# A nanobody against the succinyl-CoA synthetase alpha subunit

The starting design was a 121-residue nanobody modelled against the alpha subunit of succinyl-CoA synthetase from the DPANN group, possibly a single domain of it.

Target: MITSYANYEWFLKEDLSKYAGKWLAIIDKKIIASSDTAEKAILEAKTKFPNKRPFITKVRDKLSIL

Starting nanobody: QVQLVESGGGLVQAGGSLRLSCAASGFTSDDLFFHWYRQAPGKEREWVAAILSTTGSTHYADSVKGRFTISRDNAKNTVYLQMNSLKPEDTAVYYCNVIDLSAGPIFPDYWGQGTQVTVSS

A model of the two together, with the target as the first chain:
């Protein structure tokens, strides 16, 4: 719980514009996977860190504002 | 109100089989990524298997490949974990977890209360 909240706060503060439209998996305030699909990002995180629960989110696509 | 209800746990001898169910209700989308996790006494919770509802794609942790099979009943929004060739090391509380991929931009997950699996030698 505390780790998920810390990852969320870190996510809100970071300049993640290069990941626009990407799915991210975040563990311990680090992006450990990014992908065009949630499935790939989540699976990469589980393969790399099978005992940790990644925080999953999608970076807002700049074009979706339009 | 979203609910996940696990069932099918119990006591089984090594080499035996069990089938767990996770019944999901209250979701408004079919874009769900179902996971099974487990937590043995004194250990961290670990990921076991996953199925993506939209494609049916399945994934397994190395420790369970070839022994466990995850599947989904599309009509009932119910996910199963068929556990074969059970070992004492598989003893744990098994949790159903769902990520609602339609819910962005932050994709919360939902957890069931868990079902106990005990494998005796």
């Amino acid at each position: 719980m505390i780790t998920s909240y810390a990852n969320y706060e870190w996510f809100l503060k970071e300049d993640l514009s290069k990941y626009a439209g990407k799915w991210l998996a975040i563990i311990d305030k680090k992006i450990i996977a990014s992908s065009d699909t949630a499935e790939k990002a989540i699976l990469e995180a589980k393969t790399k860190f099978p005992n940790k629960r990644p925080f999953i989110t999608k970076v807002r696509d700049k074009l979706s504002i339009l | 109100q979203v609910q996940l209800v696990e069932s099918g746990g119990g006591l089984v001898q090594a080499g035996g089989s069990l089938r767990l169910s996770c019944a999901a209700s209250g979701f408004t989308s079919d874009d769900l990524f179902f996971h099974w996790y487990r937590q043995a006494p004194g250990k961290e919770r670990e990921w076991v298997a996953a199925i993506l509802s939209t494609t049916g794609s399945t994934h397994y942790a190395d420790s369970v490949k070839g022994r466990f099979t995850i599947s989904r009943d599309n009509a009932k929004n119910t996910v199963y974990l068929q556990m074969n060739s059970l070992k004492p090391e598989d003893t744990a509380v098994y949790y159903c977890n769902v990520i609602d991929l339609s819910a962005g931009p932050i994709f919360p997950d939902y957890w069931g209360q868990g079902t106990q699996v005990t494998v005796s030698s």

Numbering runs sequentially along each chain, without an antibody scheme. All structures were computed, and each verdict came from a predicted interface score rather than a measured affinity.

The nanobody's CDR1, CDR2 and framework lay against the target helix bearing Glu39, Ile42, Leu43 and Lys46. CDR3 reached across to the target's strand residues Trp23 and Thr57, touched its Tyr8 and formed a salt bridge with its Arg53. Each candidate carried substitutions in the nanobody and was compared with the template, the best design up to that point.

## The helix face and its CDR3 neighbours

Phe33His + Leu52Trp + Pro105Arg was inferior by the score. In the template, Phe33 of CDR1 and Leu52 of CDR2 rested on target Glu39, while the backbone of CDR3's Pro105 hydrogen-bonded to target Thr57. The candidate could not be placed reliably, so the effects of added polarity, bulk and charge could not be separated.

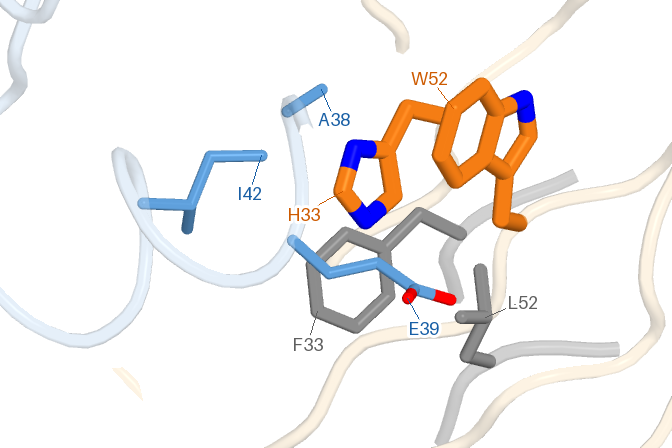
Phe33His and Leu52Trp are shown near target Ala38, Glu39 and Ile42, with old side chains gray, new ones orange and target residues blue. In every panel, a dashed line is a polar contact in that particular model; the text follows the consensus of the predictions, so the two can differ.

Ser57Gln + Leu101Phe + Phe107Leu was predicted to diminish binding. It lengthened a CDR2 side chain that had hydrogen-bonded to target Glu39 and resized the CDR3 residues lying against target Ala38, Trp23 and Thr57. Again no dependable pose emerged to implicate any one change.

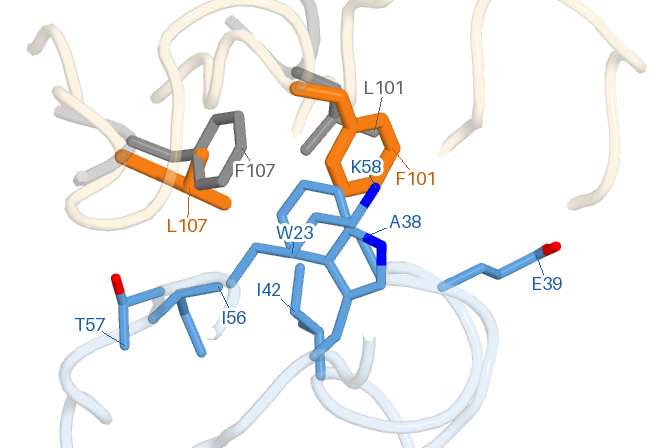
Phe107Leu and Leu101Phe are laid onto the template's pose near target Trp23, Ala38 and Thr57.

Leu52Tyr alone left the score essentially unchanged. The tyrosine leaned on target Glu39 as the leucine had, and nanobody Leu101 gained contact with target Ile42. This CDR2 site evidently had room for a ring but drew no clear benefit from it. The starting design remained the template.

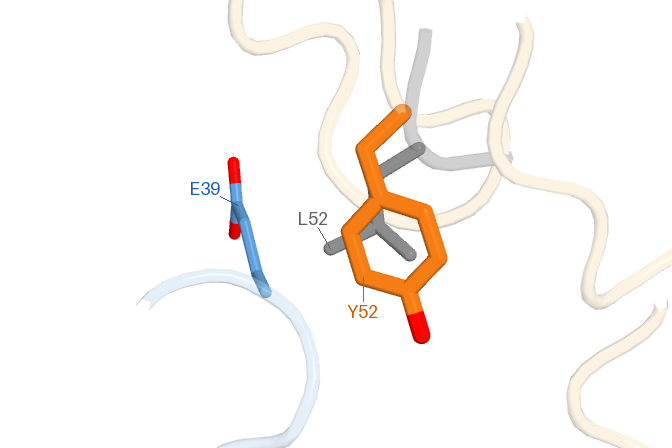
Leu52Tyr is shown beside target Glu39.

## CDR3 along the target strand

Phe33Tyr + Ala103Gly + Phe107Leu was predicted to boost binding and became the template. Tyr33 kept the contacts with target Glu39 and Ile42. In CDR3, Gly103 grazed target Trp23, where alanine had made no persistent contact. Leu107 still met Trp23 but traded target Thr57 for Ile56, with which it formed a hydrogen bond between backbones.

The framework also gained contacts, including a hydrogen bond between nanobody Arg45 and target Asn51. Meanwhile, nanobody Ser57 and His59 lost their bonds to target Glu39, and Leu101 left target Ala38. Smaller side chains may have let CDR3 settle against the strand, although no substitution could be credited individually.

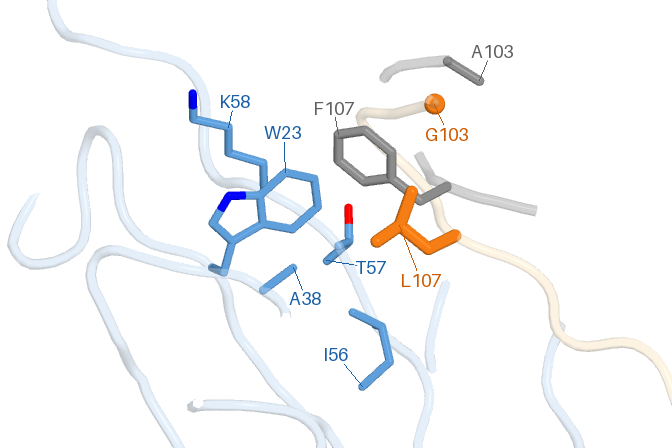
Phe107Leu and Ala103Gly are shown near target Trp23, Ile56 and Thr57.

Gly104Asp proved inferior by the score. This CDR3 glycine had brushed target Trp23, whereas aspartate found no lasting partner, and the framework bond from Arg45 to target Asn51 disappeared. The loop may have needed glycine's small size or backbone freedom.

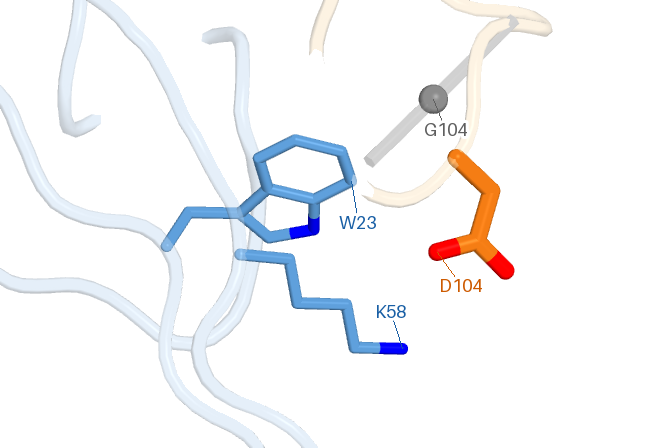
Gly104Asp is shown near target Trp23 and Lys58.

His35Arg + Pro105Asp + Leu107Phe was far inferior by the score, and its binding mode was uncertain. His35 of CDR1 had lain against target Lys46, where arginine might suffer charge repulsion. The other substitutions altered the residues whose backbones had bonded to target Ile56, Thr57 and Lys58.

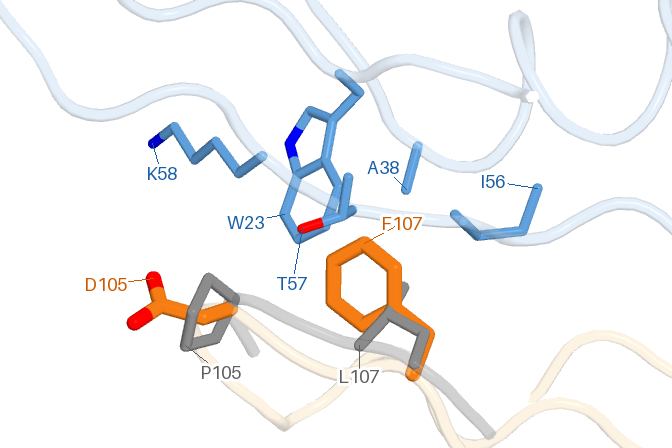
Leu107Phe and Pro105Asp are laid onto the template's pose near target Trp23, Ile56, Thr57 and Lys58.

For His35Gln + Gly104Leu + Pro105Tyr, the prediction was sharply diminished binding, with no trustworthy pose. Besides changing the neighbour of target Lys46, it replaced a flexible glycine and a rigid proline with bulky residues. That pair may have shaped CDR3 for its approach to the strand.

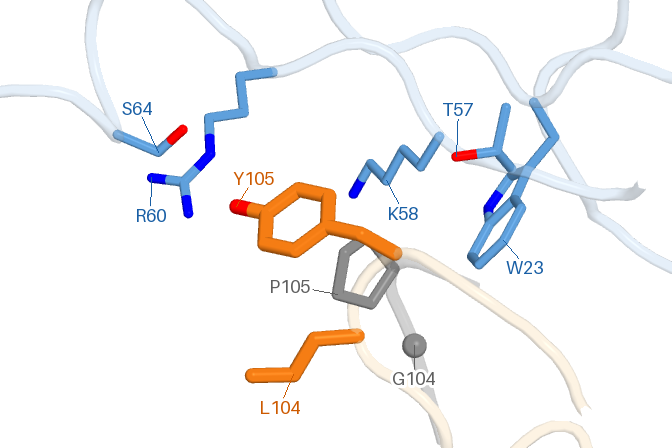
Pro105Tyr and Gly104Leu are shown near target Trp23, Thr57 and Lys58.

Asn97Asp + Ile106Leu + Leu107Met also fell far below the template's score. At the base of CDR3, Asn97 had hydrogen-bonded to target Lys46, while Ile106 had fitted against target Tyr8 and Phe55. Aspartate might seem a natural partner for lysine, and the other exchanges preserved hydrophobicity, yet the complex could not be modelled with confidence. The cause remained unclear.

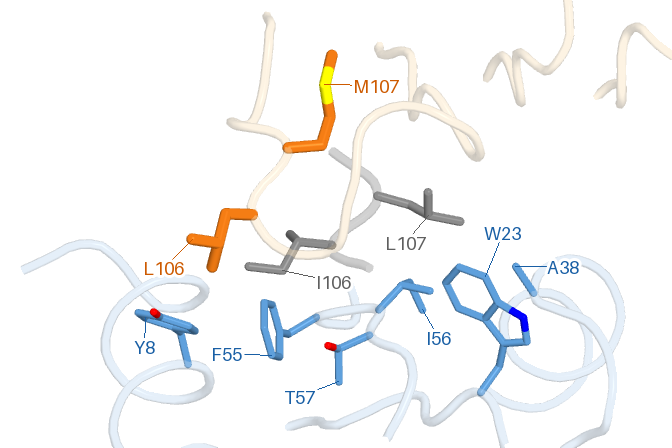
Ile106Leu and Leu107Met are shown near target Tyr8, Trp23, Phe55 and Ile56.

## Aromatic and charged contacts across the interface

Tyr33Asp + Gly104Val + Asp109Asn was predicted to diminish binding severely. It put a negative charge where a ring had covered target Glu39 and Ile42, filled the glycine site near target Trp23, and neutralized the CDR3 partner of target Arg53. Each was a plausible liability, but no reliable pose was available to distinguish them.

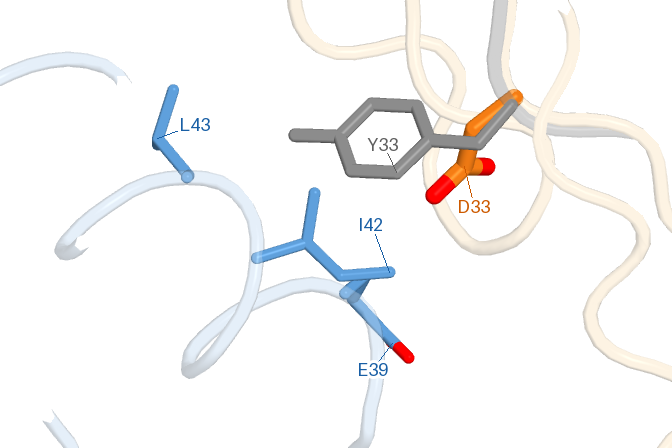
Tyr33Asp is laid onto the template's pose near target Glu39, Ile42 and Leu43.

Tyr33Phe + Pro105Tyr + Leu107Phe was markedly inferior by the score. Phe33 extended its packing to target Leu43, and nanobody Ser57 and His59 recovered their bonds to target Glu39. However, Tyr105 only skimmed target Ile56 and Thr57, and the backbone hydrogen bonds at both 105 and 107 were gone. The strand pairing seemed to matter more than these gains on the helix.

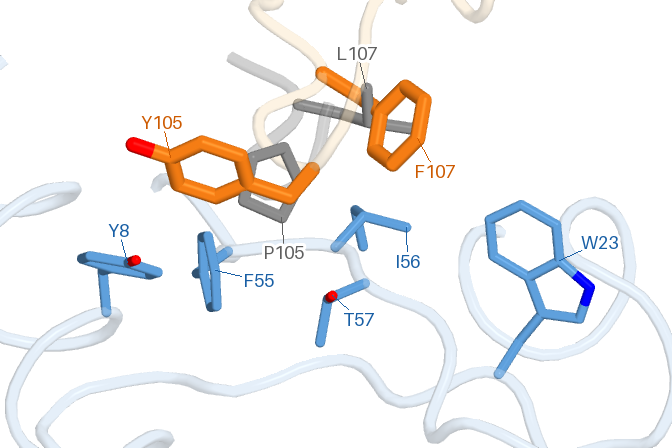
Pro105Tyr and Leu107Phe are shown near target Trp23, Ile56 and Thr57, with the old binder laid onto the new pose.

With His35Leu + Gly103Ser + Ile106Arg, predicted binding diminished greatly and no convincing pose remained. The substitutions affected the contacts with target Lys46, Trp23 and the Tyr8–Phe55 pair, respectively. A long, charged arginine may have fitted poorly where a compact hydrophobic residue had sat.

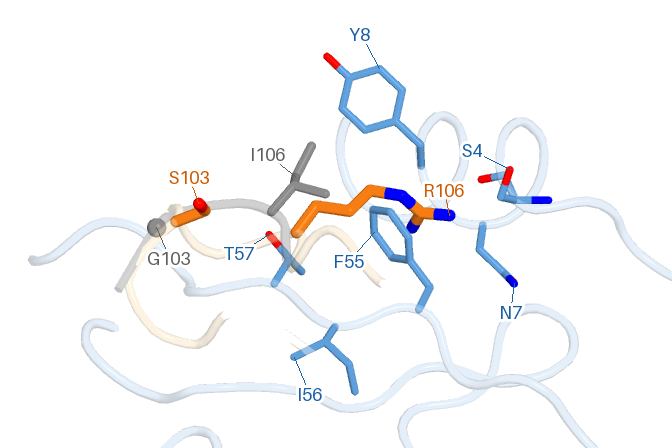
Ile106Arg and Gly103Ser are laid onto the template's pose near target Tyr8, Phe55 and Thr57.

Ile106Val was superior by the score and became the template. Valine touched the same target residues, Tyr8 and Phe55, so the contacts did not explain the gain. Being one carbon shorter while still β-branched, it may have fitted more easily and preserved the extended backbone.

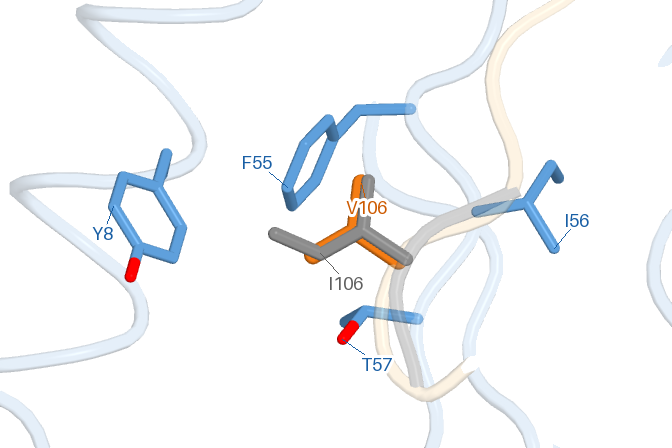
Ile106Val is shown against target Tyr8 and Phe55.

## Around target Lys46, Ile42 and Trp23

His35Tyr + Ser57His + Asn97Asp was predicted to diminish binding substantially. Tyr35 stayed against target Lys46, and His57 hydrogen-bonded to target Glu39, which serine had only grazed. Asp97, however, left Lys46 for a salt bridge with target Arg53. The nanobody shifted, gaining bonds to target Asn51 while its Tyr37 lost Lys46 and its Tyr33 lost Glu39. The new polar contacts apparently did not compensate for the displacement.

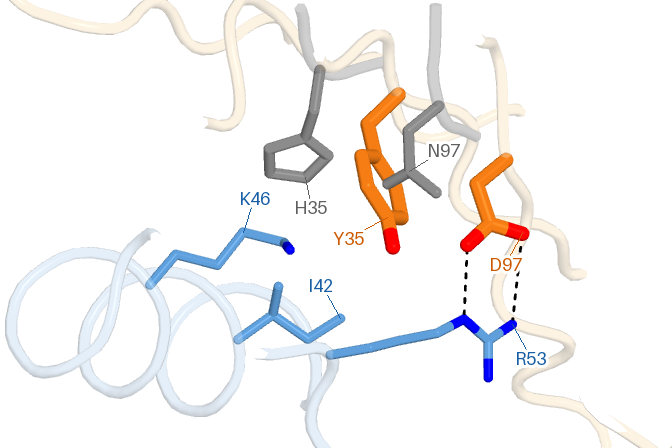
His35Tyr and Asn97Asp are shown near target Ile42, Lys46 and Arg53.

Tyr33Asp + Val106Met + Leu107Glu scored as far inferior and lacked a credible pose. Carboxylates replaced the side chains that had covered target Ile42 and Trp23, and a longer residue replaced the valine beside target Tyr8 and Phe55. Burying charge against these nonpolar surfaces was probably costly.

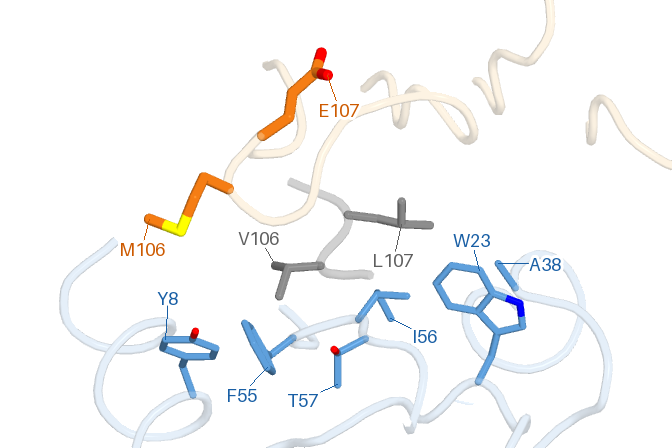
Leu107Glu and Val106Met are laid onto the template's pose near target Tyr8, Trp23, Phe55 and Ile56.

Leu52Tyr + Thr55Ser + Ile99Val was predicted to boost binding and was adopted as the template. In CDR2, Tyr52 retained contact with target Glu39, and Ser55 lightly touched it where threonine had not. In CDR3, Val99 stayed on target Ile42, while Leu101 gained target Ala38 and Ile42. Framework Tyr37 lost its packing against target Lys46. Leu52Tyr alone had been neutral on an earlier template, which suggested that the smaller residues, or the combination, improved the fit to the helix.

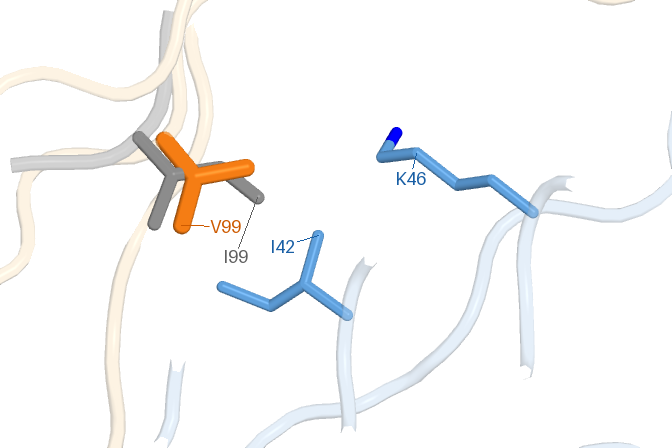
Ile99Val is shown near target Ile42 and Lys46.

His35Glu + Val99Tyr + Leu107Ile was far inferior by the score. Glu35 formed a salt bridge with target Lys46, and Tyr99 reached beyond target Ile42 to Arg53, Pro54 and Ile56. But the pose moved: Ile107 lost leucine's contact with target Trp23 and its backbone bond to Ile56, and nanobody Tyr33 left target Glu39. The larger ring or the altered branching may have pushed CDR3 out of register.

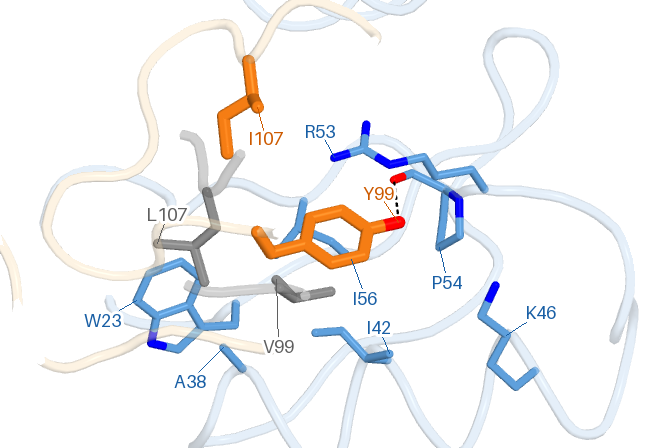
Val99Tyr and Leu107Ile are shown near target Trp23, Ile42, Arg53 and Ile56.

## The assembled interface

The best design overall carried Phe33Tyr + Leu52Tyr + Thr55Ser + Ile99Val + Ala103Gly + Ile106Val + Phe107Leu. It was far superior to the starting design by the score, and its interface was predicted with confidence.

Final nanobody: QVQLVESGGGLVQAGGSLRLSCAASGFTSDDLYFHWYRQAPGKEREWVAAIYSTSGSTHYADSVKGRFTISRDNAKNTVYLQMNSLKPEDTAVYYCNVVDLSGGPVLPDYWGQGTQVTVSS

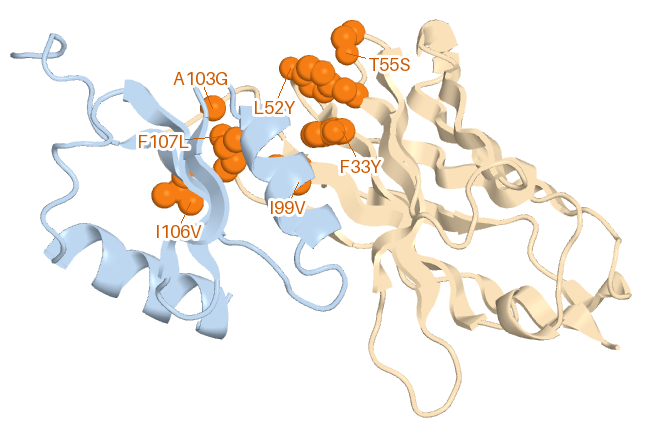
The final complex is shown with the target pale blue, the nanobody pale orange and the side chains that differ from the start as orange spheres.

The predictions favored a compact CDR3 whose backbone paired with target Ile56, Thr57 and Lys58. That arrangement featured glycines at nanobody positions 103 and 104, proline at 105, valine at 106 against target Tyr8 and Phe55, and leucine at 107 against target Trp23. Only the preferences for Gly104 over aspartate and Val106 over isoleucine were established by single substitutions.

On the helix, the favored design placed an aromatic ring at nanobody position 33 over target Glu39 and Ile42, with aliphatic Val99 and Leu101 also covering Ile42. Position 52 accepted leucine or tyrosine. Nanobody His35, Tyr37, Trp47 and Asn97 surrounded target Lys46, and Asp109 supplied a negative charge for target Arg53. Every candidate that replaced His35 or Pro105 was inferior, though each carried other changes too.

The predictions argued against extra bulk in CDR3 and against charges at the nonpolar contacts of positions 33, 106 and 107. They also disfavored new salt bridges or hydrogen bonds obtained at the cost of the strand pairing or the contacts around target Lys46.